# Reshaping a nanobody against a dioxygenase subunit

Two short helices and the loop that joins them form a small patch on the alpha chain of protocatechuate 4,5-dioxygenase from Actinomycetes. This is the surface our nanobody covers. All structures and binding effects here are computed, and none is measured.

The target: MTTRSDLPGTYVFDGPSGRRGRPLNRMLQSLRTEGARADFRADEAAYCLRFELSAEQTTAVLERDWQAMLDLGGSIFYIYKLAMMDGRSMQYLGGVFTGMTEAEFTAAMAAGGRTDV

The starting nanobody: EVQLVESGGGLVQAGGSLRLSCAASGFTVSKNTIYWYRQAPGKQRVVVASINTDGSTYYSNSVKGRFTISRDNAKNTVYLQMNSLKPEDTAVYYCARIVRDGSRLTWHWGQGTQVTVSS

Here is the predicted structure of the unmutated complex.
Amino acid sequence: MTTRSDLPGTYVFDGPSGRRGRPLNRMLQSLRTEGARADFRADEAAYCLRFELSAEQTTAVLERDWQAMLDLGGSIFYIYKLAMMDGRSMQYLGGVFTGMTEAEFTAAMAAGGRTDV
Amino acid sequence: EVQLVESGGGLVQAGGSLRLSCAASGFTVSKNTIYWYRQAPGKQRVVVASINTDGSTYYSNSVKGRFTISRDNAKNTVYLQMNSLKPEDTAVYYCARIVRDGSRLTWHWGQGTQVTVSS
Repeated sequence: MTTRSDLPGTYVFDGPSGRRGRPLNRMLQSLRTEGARADFRADEAAYCLRFELSAEQTTAVLERDWQAMLDLGGSIFYIYKLAMMDGRSMQYLGGVFTGMTEAEFTAAMAAGGRTDV
Repeated sequence: EVQLVESGGGLVQAGGSLRLSCAASGFTVSKNTIYWYRQAPGKQRVVVASINTDGSTYYSNSVKGRFTISRDNAKNTVYLQMNSLKPEDTAVYYCARIVRDGSRLTWHWGQGTQVTVSS
């Protein structure tokens, strides 16, 4: 918890977030192959350890906290690959990231692509 | 009641040693992979070591060769022997396991024990 985010002139979150996201993105990208997905399903925490994810990144993955993965430097494209593995749609994630249900997000897209709300 | 309780933390000089304990209750430690994580001030919680149900172990690169994880099934306790301690090892150390909650896995964390290594 105790990040020094109240320090004047600091943008440590931007810098550390960039480097911090690399292990998460490498792990998520690896799931493009069926062999990697099988390994991940067998022991998700061991798989995260192999890529040296932080505890917060590991927790986000294990709990499927999509917003936390994004906040911890995850690329939305690689996060989507994990969601697909779980059987979730792009619209599901769109809902999560915009604070909508999947149905609401899908309806917003069908109504002319107004997703700026 | 299901608990993980860490103990054995304290203040130690660089180069010294400390042994942490993770006492489990409400479940059998040998039927779970037990992890040690640590969190330095202002940092993310990061993995240190783990011991699997079959006794196989994992160590992060930062502690490999210096730390040893072990298990005493009779005491239902996992240990972390920490040797050649450095100031960089200063952190709160947590033991943890992963449990299945329905179709998903979740973390079960202990309360943590403070380790402070002075230069």

Numbering runs sequentially along each chain, not by an antibody scheme. Every change is made in the binder's three variable loops, CDR1 to CDR3, and each trial is compared with the parent, the best design so far.

## 1. What does Tyr58Gly do?

This change strips an aromatic ring from CDR2. The starting design cannot be placed reliably on the target, so the tyrosine's contacts are unknown. Glycine is predicted to impair binding. The variant's position is uncertain too, leaving no contacts to explain why.

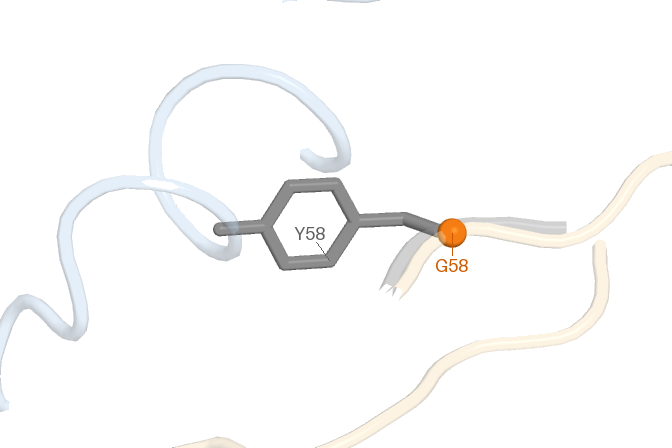
Tyr58Gly, with the old binder laid onto the new pose, the old side chain gray and the new residue orange; target residues, blue in other close-ups, are too distant to draw. Each close-up shows one of several predicted models, with close polar atoms joined by dashes; some don't hold up in repeat predictions, and the text doesn't count them.

## 2. How does Leu105Lys fare?

A CDR3 leucine with no known partners becomes a positively charged lysine. The swap is predicted to impair binding. Losing a hydrophobic side chain may matter, but no dependable structure supports that guess.

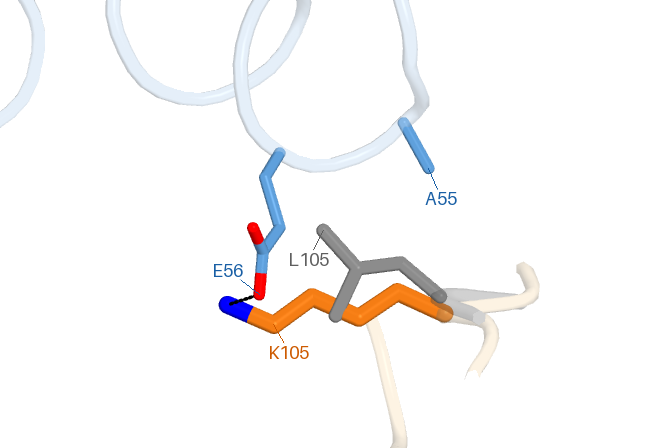
Leu105Lys near target Ala55 and Glu56, with the old binder laid onto the new pose.

## 3. What about Arg104Trp?

Next door, an arginine whose contacts are also unknown gives way to a bulky, neutral tryptophan. This is predicted to impair binding. The placement stays unresolved, and the starting design remains the parent.

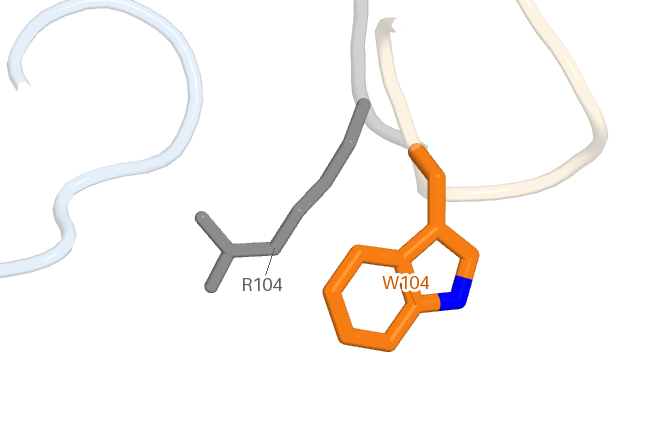
Arg104Trp, with the old binder laid onto the new pose and no target residue near enough to draw.

## 4. What comes of changing all three loops?

Lys31Arg, Ser56Lys, Tyr58Glu and Gly102Arg arrive together, all at positions without established contacts. The set is predicted to improve binding greatly, and this variant becomes the parent.

The nanobody now has a well-defined position, with its Glu58 resting against target Ala46, Leu49 and Arg50. The other three new residues make no lasting contact. An acid plausibly suits the neighborhood of Arg50, but no single change can take the credit.

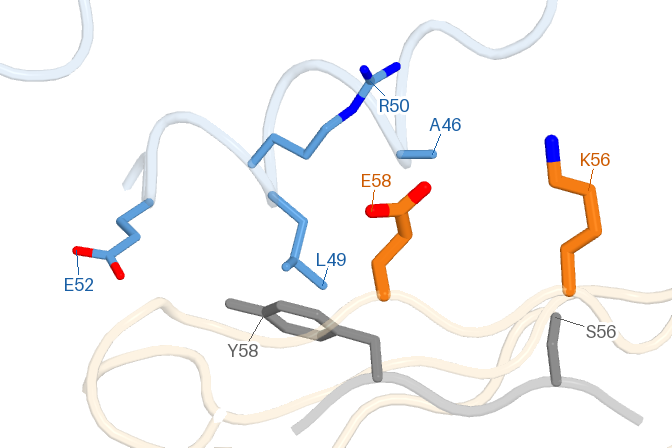
Tyr58Glu and Ser56Lys beside target Ala46, Leu49, Arg50 and Glu52.

## 5. What if position 58 returns to tyrosine?

Glu58Tyr replaces the glutamate lying against target Ala46, Leu49 and Arg50. Predicted binding is about the same, so the parent stays.

Tyrosine touches target Leu49 and hydrogen-bonds to its backbone, while binder Asn52 loses a hydrogen bond to target Asp43. These effects may cancel. Glutamate alone therefore seems not to account for the previous gain.

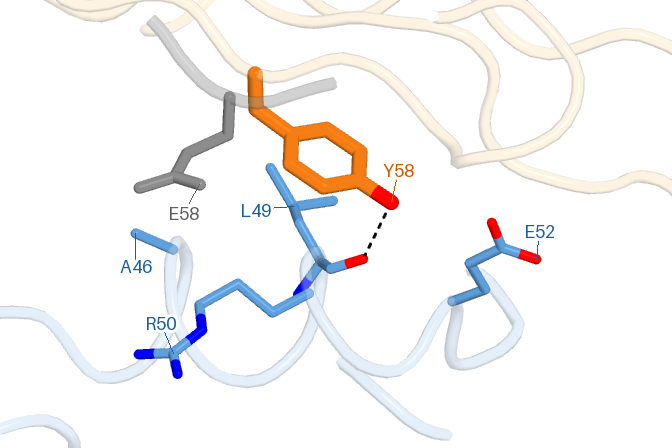
Glu58Tyr with target Ala46, Leu49, Arg50 and Glu52.

## 6. How do Asp54Gly, Glu58Lys, Ile98Leu and Arg100Lys combine?

In the parent, Glu58 meets target Ala46, Leu49 and Arg50, and Ile98 meets target Thr59. Binder Asp54 and Arg100 have no steady partners. The combination is predicted to impair binding severely, and no reliable complex emerges. Repulsion between the new Lys58 and target Arg50 is a candidate cause, though this trial cannot isolate it.

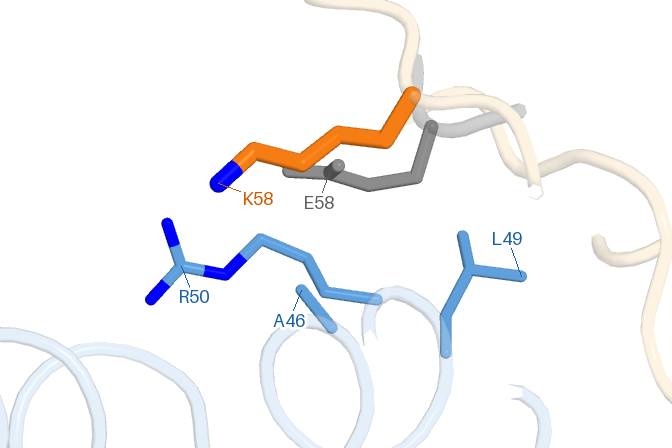
Glu58Lys with target Ala46, Leu49 and Arg50.

## 7. How does Glu58Tyr behave in company?

Here it joins Thr53Arg, Ile98Leu and Ser103Gly. Binder Glu58 and Ile98 start with the contacts just described, Thr53 has none that persist, and Ser103 grazes target Glu63. Together the changes are predicted to impair binding.

Tyr58 hydrogen-bonds to target Asp43 and lies against Ala46 and Leu49, while Leu98 only brushes target Thr59 and Leu62. Binder Tyr35 and Asn52 lose their contacts with target Leu49 and Asp43, and binder Trp107 trades packing against Thr59 for a hydrogen bond. A looser overall fit may be responsible.

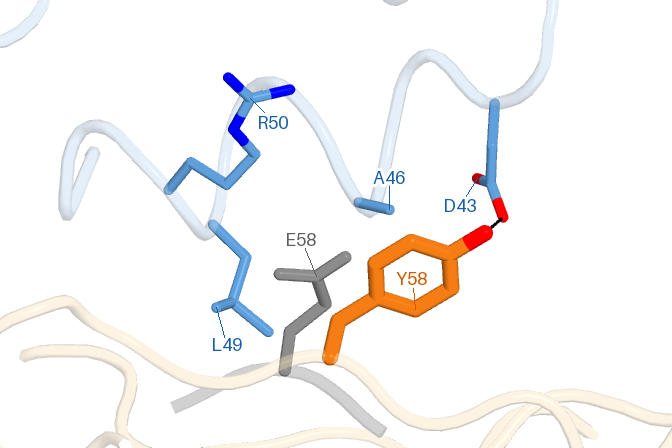
Glu58Tyr among target Asp43, Ala46, Leu49 and Arg50.

## 8. What follows from Arg104Ser?

Binder Arg104 leans on target Glu63 and forms salt bridges with both Glu63 and Asp65. Serine is predicted to impair binding sharply. The nanobody no longer settles into a clear position, probably because a short, neutral side chain cannot replace those charge pairs.

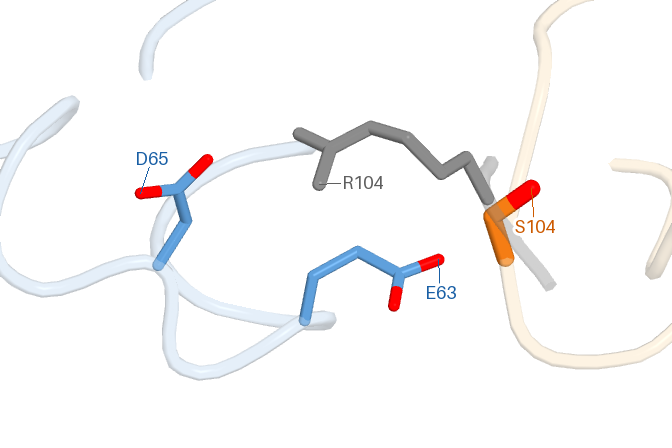
Arg104Ser with target Glu63 and Asp65.

## 9. What do Tyr59Phe, Ile98Gln, Arg104Leu and Leu105Thr add up to?

Binder Tyr59 skims target Leu49, Ile98 touches target Thr59, and Arg104 pairs with the two acids. Binder Leu105 nestles against target Thr59, Leu62 and Glu63, with a hydrogen bond from its backbone to Glu63.

These changes are predicted to impair binding greatly, and the complex becomes uncertain. Losing the charge and two hydrophobic side chains at once likely undermines CDR3's hold.

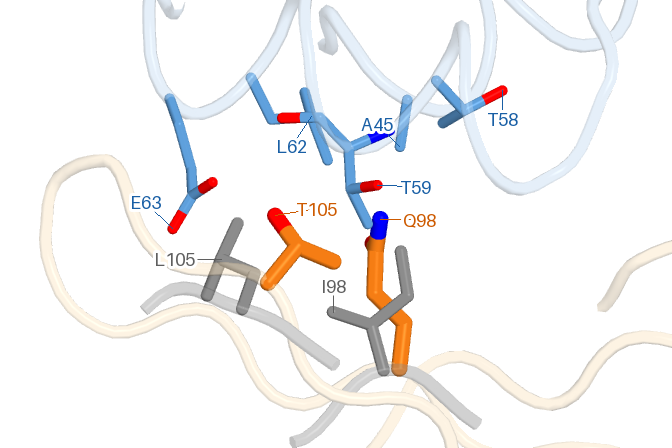
Leu105Thr and Ile98Gln laid onto the parent's pose, with target Ala45, Thr58, Thr59, Leu62 and Glu63.

## 10. What does reversing the charge at position 58 do?

Glu58Arg alters only the residue facing target Ala46, Leu49 and Arg50. It is predicted to impair binding severely, leaving no trustworthy placement. Since both glutamate and neutral tyrosine are accepted here, the likely problem is a long, positive side chain beside target Arg50. That also fits the lysine in trial 6.

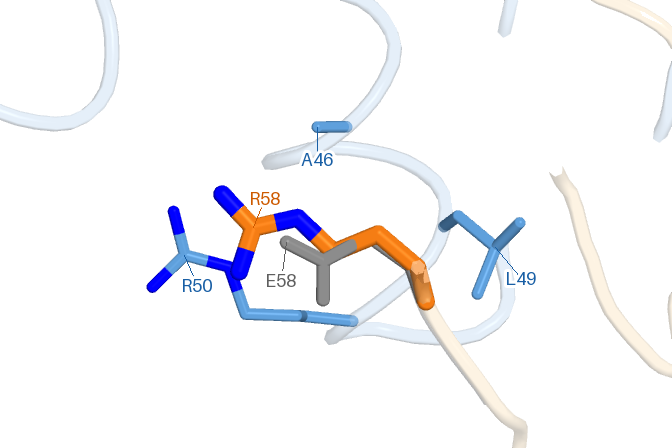
Glu58Arg laid onto the parent's pose, with target Ala46, Leu49 and Arg50.

## 11. How does threonine compare at position 104?

Arg104Thr puts a small, branched residue in place of the partner of target Glu63 and Asp65. This is predicted to impair binding heavily. As with serine, no clear complex forms, which again points to the lost salt bridges.

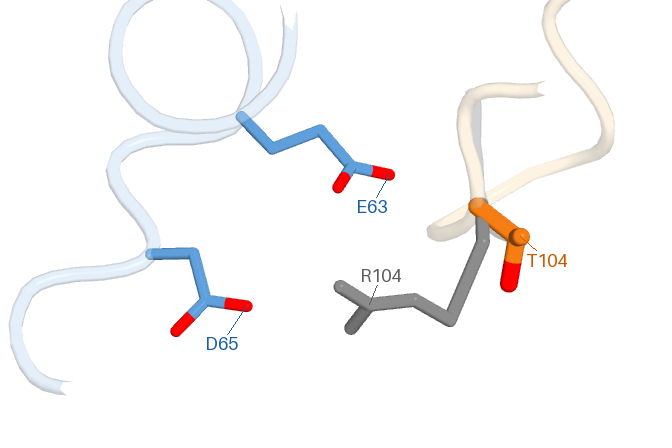
Arg104Thr laid onto the parent's pose, with target Glu63 and Asp65.

## 12. What happens with Thr53Ser, Ile98Leu, Val99Ile and Asp101Val?

Of the four binder residues replaced, only Ile98 has a steady contact, with target Thr59. The set leaves predicted binding essentially unchanged and is not carried forward.

Leu98 lightly touches target Thr59 and Leu62. Binder Gln44 and Ser62 gain contacts with target Arg20 and Glu52, perhaps offsetting those that binder Asn52 and Glu58 lose with target Asp43 and Arg50. Leucine thus seems tolerable at position 98, at least in this company.

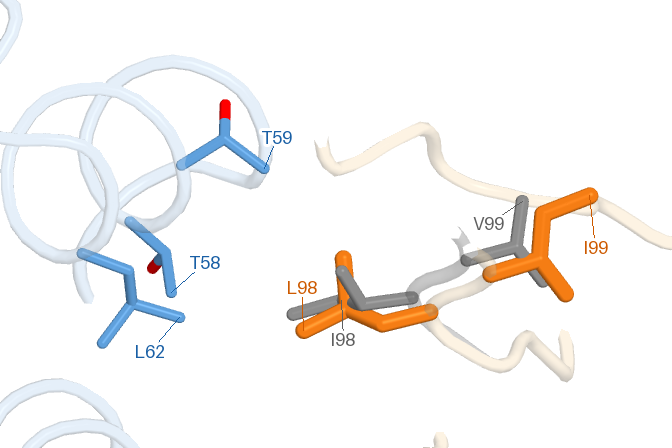
Ile98Leu and Val99Ile with target Thr58, Thr59 and Leu62.

## 13. Where do Tyr35Gln, Tyr59Lys, Arg104His and Leu105Asn lead?

Both binder tyrosines touch target Leu49, Tyr59 only faintly, while Arg104 and Leu105 between them cover target Thr59, Leu62, Glu63 and Asp65. Replacing all four is predicted to impair binding greatly. The nanobody cannot be placed with confidence, plausibly because contacts on both helices are disturbed together.

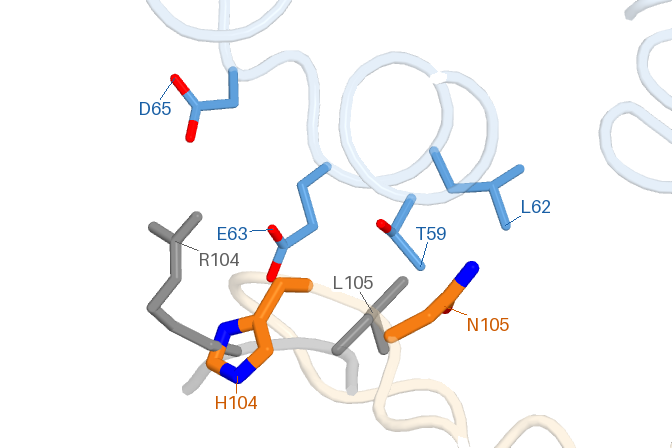
Leu105Asn and Arg104His laid onto the parent's pose, with target Thr59, Leu62, Glu63 and Asp65.

## 14. What does a charge do at position 105?

Leu105Arg replaces the leucine that sits against target Thr59, Leu62 and Glu63. The change is predicted to impair binding.

Arginine still touches Leu62 and Glu63 and adds a salt bridge to the latter, but the Thr59 contact and backbone hydrogen bond disappear. The binder's framework gains contacts with target Arg20 and Glu52, while its Tyr35, Asn52 and Glu58 each lose one. The new charge pair apparently does not repay the disturbed fit.

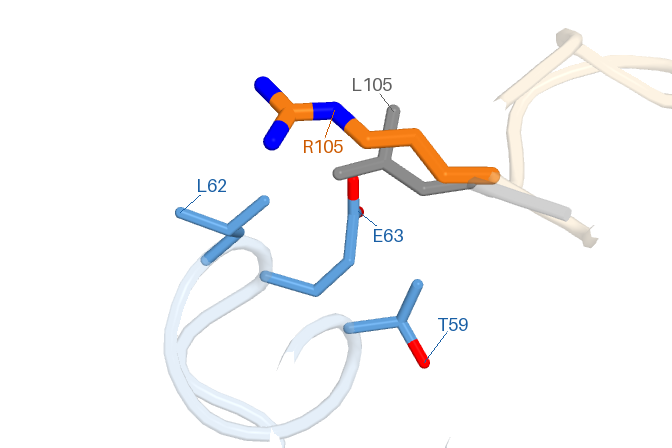
Leu105Arg with target Thr59, Leu62 and Glu63.

## 15. How does leucine's isomer compare?

Leu105Ile moves just one branch of the side chain facing target Thr59, Leu62 and Glu63. It is predicted to impair binding by a wide margin.

Isoleucine keeps Leu62, Glu63 and the backbone hydrogen bond, but misses Thr59. Binder Trp107 swaps its Thr59 packing for a hydrogen bond and loses its bond to the backbone of target Ala55. Binder Arg100 gains a bond to the Leu62 backbone, while binder Lys56 approaches the like charge of target Arg50. Shape seems to matter here beyond hydrophobicity alone.

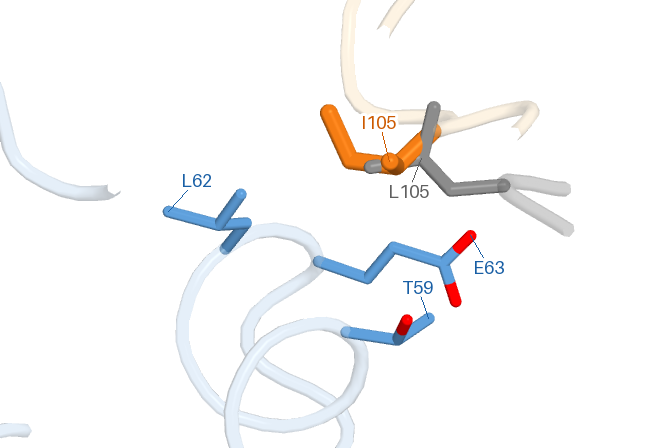
Leu105Ile with target Thr59, Leu62 and Glu63.

## 16. What is the effect of Ile98His?

The binder isoleucine resting on target Thr59 becomes a polar ring. This is predicted to impair binding severely, and the complex loses its definition. With leucine tolerated and glutamine part of an unfavorable set, the position probably prefers an aliphatic side chain.

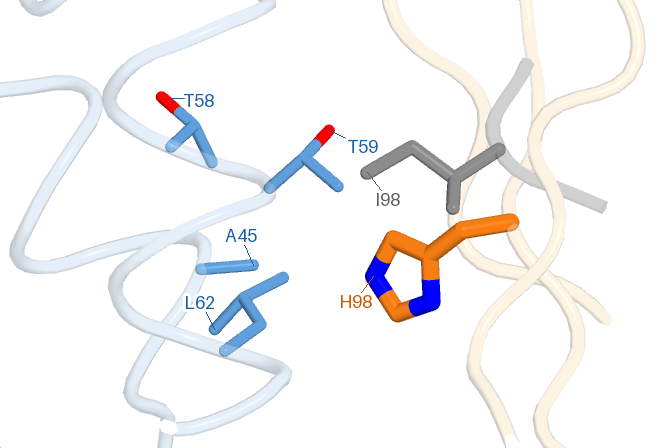
Ile98His with target Ala45, Thr58, Thr59 and Leu62.

## 17. What does Ser50Met do in CDR2?

Binder Ser50 makes only glancing contact with target Leu49. Methionine, longer and less polar, is predicted to improve binding greatly, and this variant becomes the parent.

Met50 lies against target Ala45, Ala46 and Leu49. Its flexible chain likely covers a hydrophobic patch that serine is too short to reach. Because the change comes alone, the gain belongs to it.

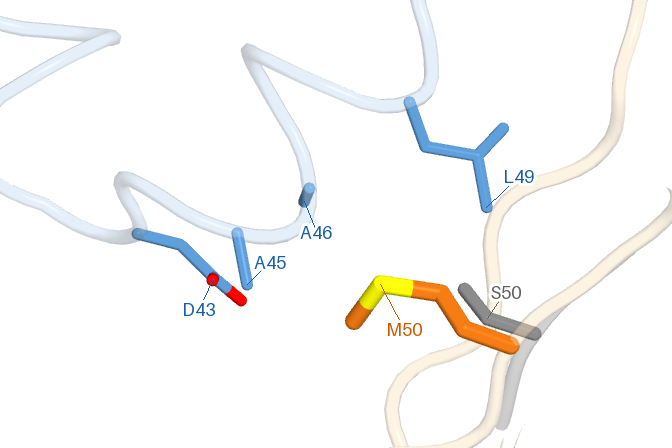
Ser50Met with target Asp43, Ala45, Ala46 and Leu49.

## 18. How does Leu105Thr fare alone?

In the new parent, Leu105 still contacts target Thr59, Leu62 and Glu63. Threonine is predicted to impair binding sharply.

It keeps Thr59 and Glu63, even adding a hydrogen bond to Glu63, but no longer reaches Leu62. Binder Ile98 and Trp107 both stop packing against Thr59, although Trp107 now hydrogen-bonds to it. Like isoleucine, threonine branches next to the backbone, which may unsettle this cluster.

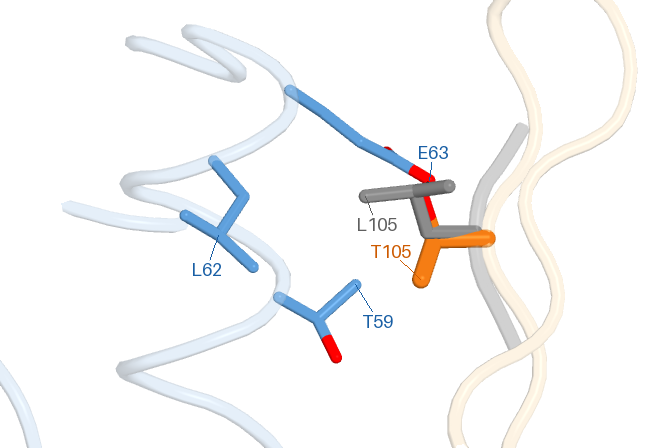
Leu105Thr with target Thr59, Leu62 and Glu63.

## What this target wants from a binder

The best design comes from trial 17. It carries Lys31Arg, Ser50Met, Ser56Lys, Tyr58Glu and Gly102Arg, which together are predicted to improve binding greatly over the start.

Its sequence: EVQLVESGGGLVQAGGSLRLSCAASGFTVSRNTIYWYRQAPGKQRVVVAMINTDGKTEYSNSVKGRFTISRDNAKNTVYLQMNSLKPEDTAVYYCARIVRDRSRLTWHWGQGTQVTVSS

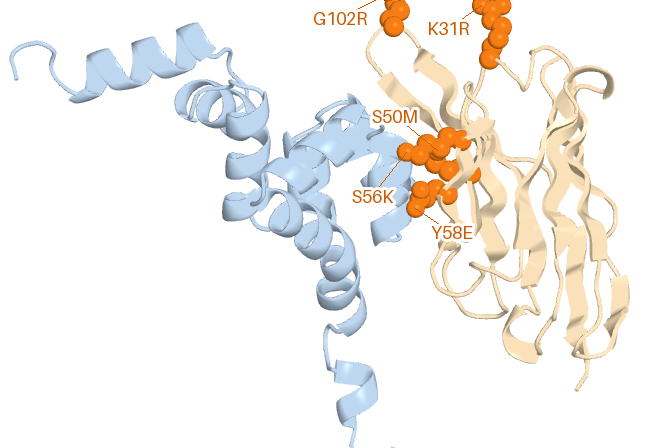
The whole final complex, with the target pale blue, the binder pale orange and side chains that differ from the start as orange spheres.

On the first helix, the predictions favor a long hydrophobic side chain, methionine, at binder position 50 to cover target Ala45, Ala46 and Leu49. Binder position 58 accepts tyrosine or glutamate, and in the final model Glu58 forms a salt bridge with target Arg50. Nearby, binder Asn52 hydrogen-bonds to target Asp43, and framework residues meet target Glu52 and Ala55.

On the second helix, they favor leucine at binder position 105 and isoleucine or perhaps leucine at 98, gathered with binder Trp107 around target Thr59. They also favor arginine at binder position 104, since every variant replacing it fares worse, although its salt bridges are not among the final model's contacts.

The predictions argue against a positive charge at binder position 58, a polar ring at 98, small neutral residues at 104, and charged or beta-branched side chains at 105, even when these bring an extra polar bond.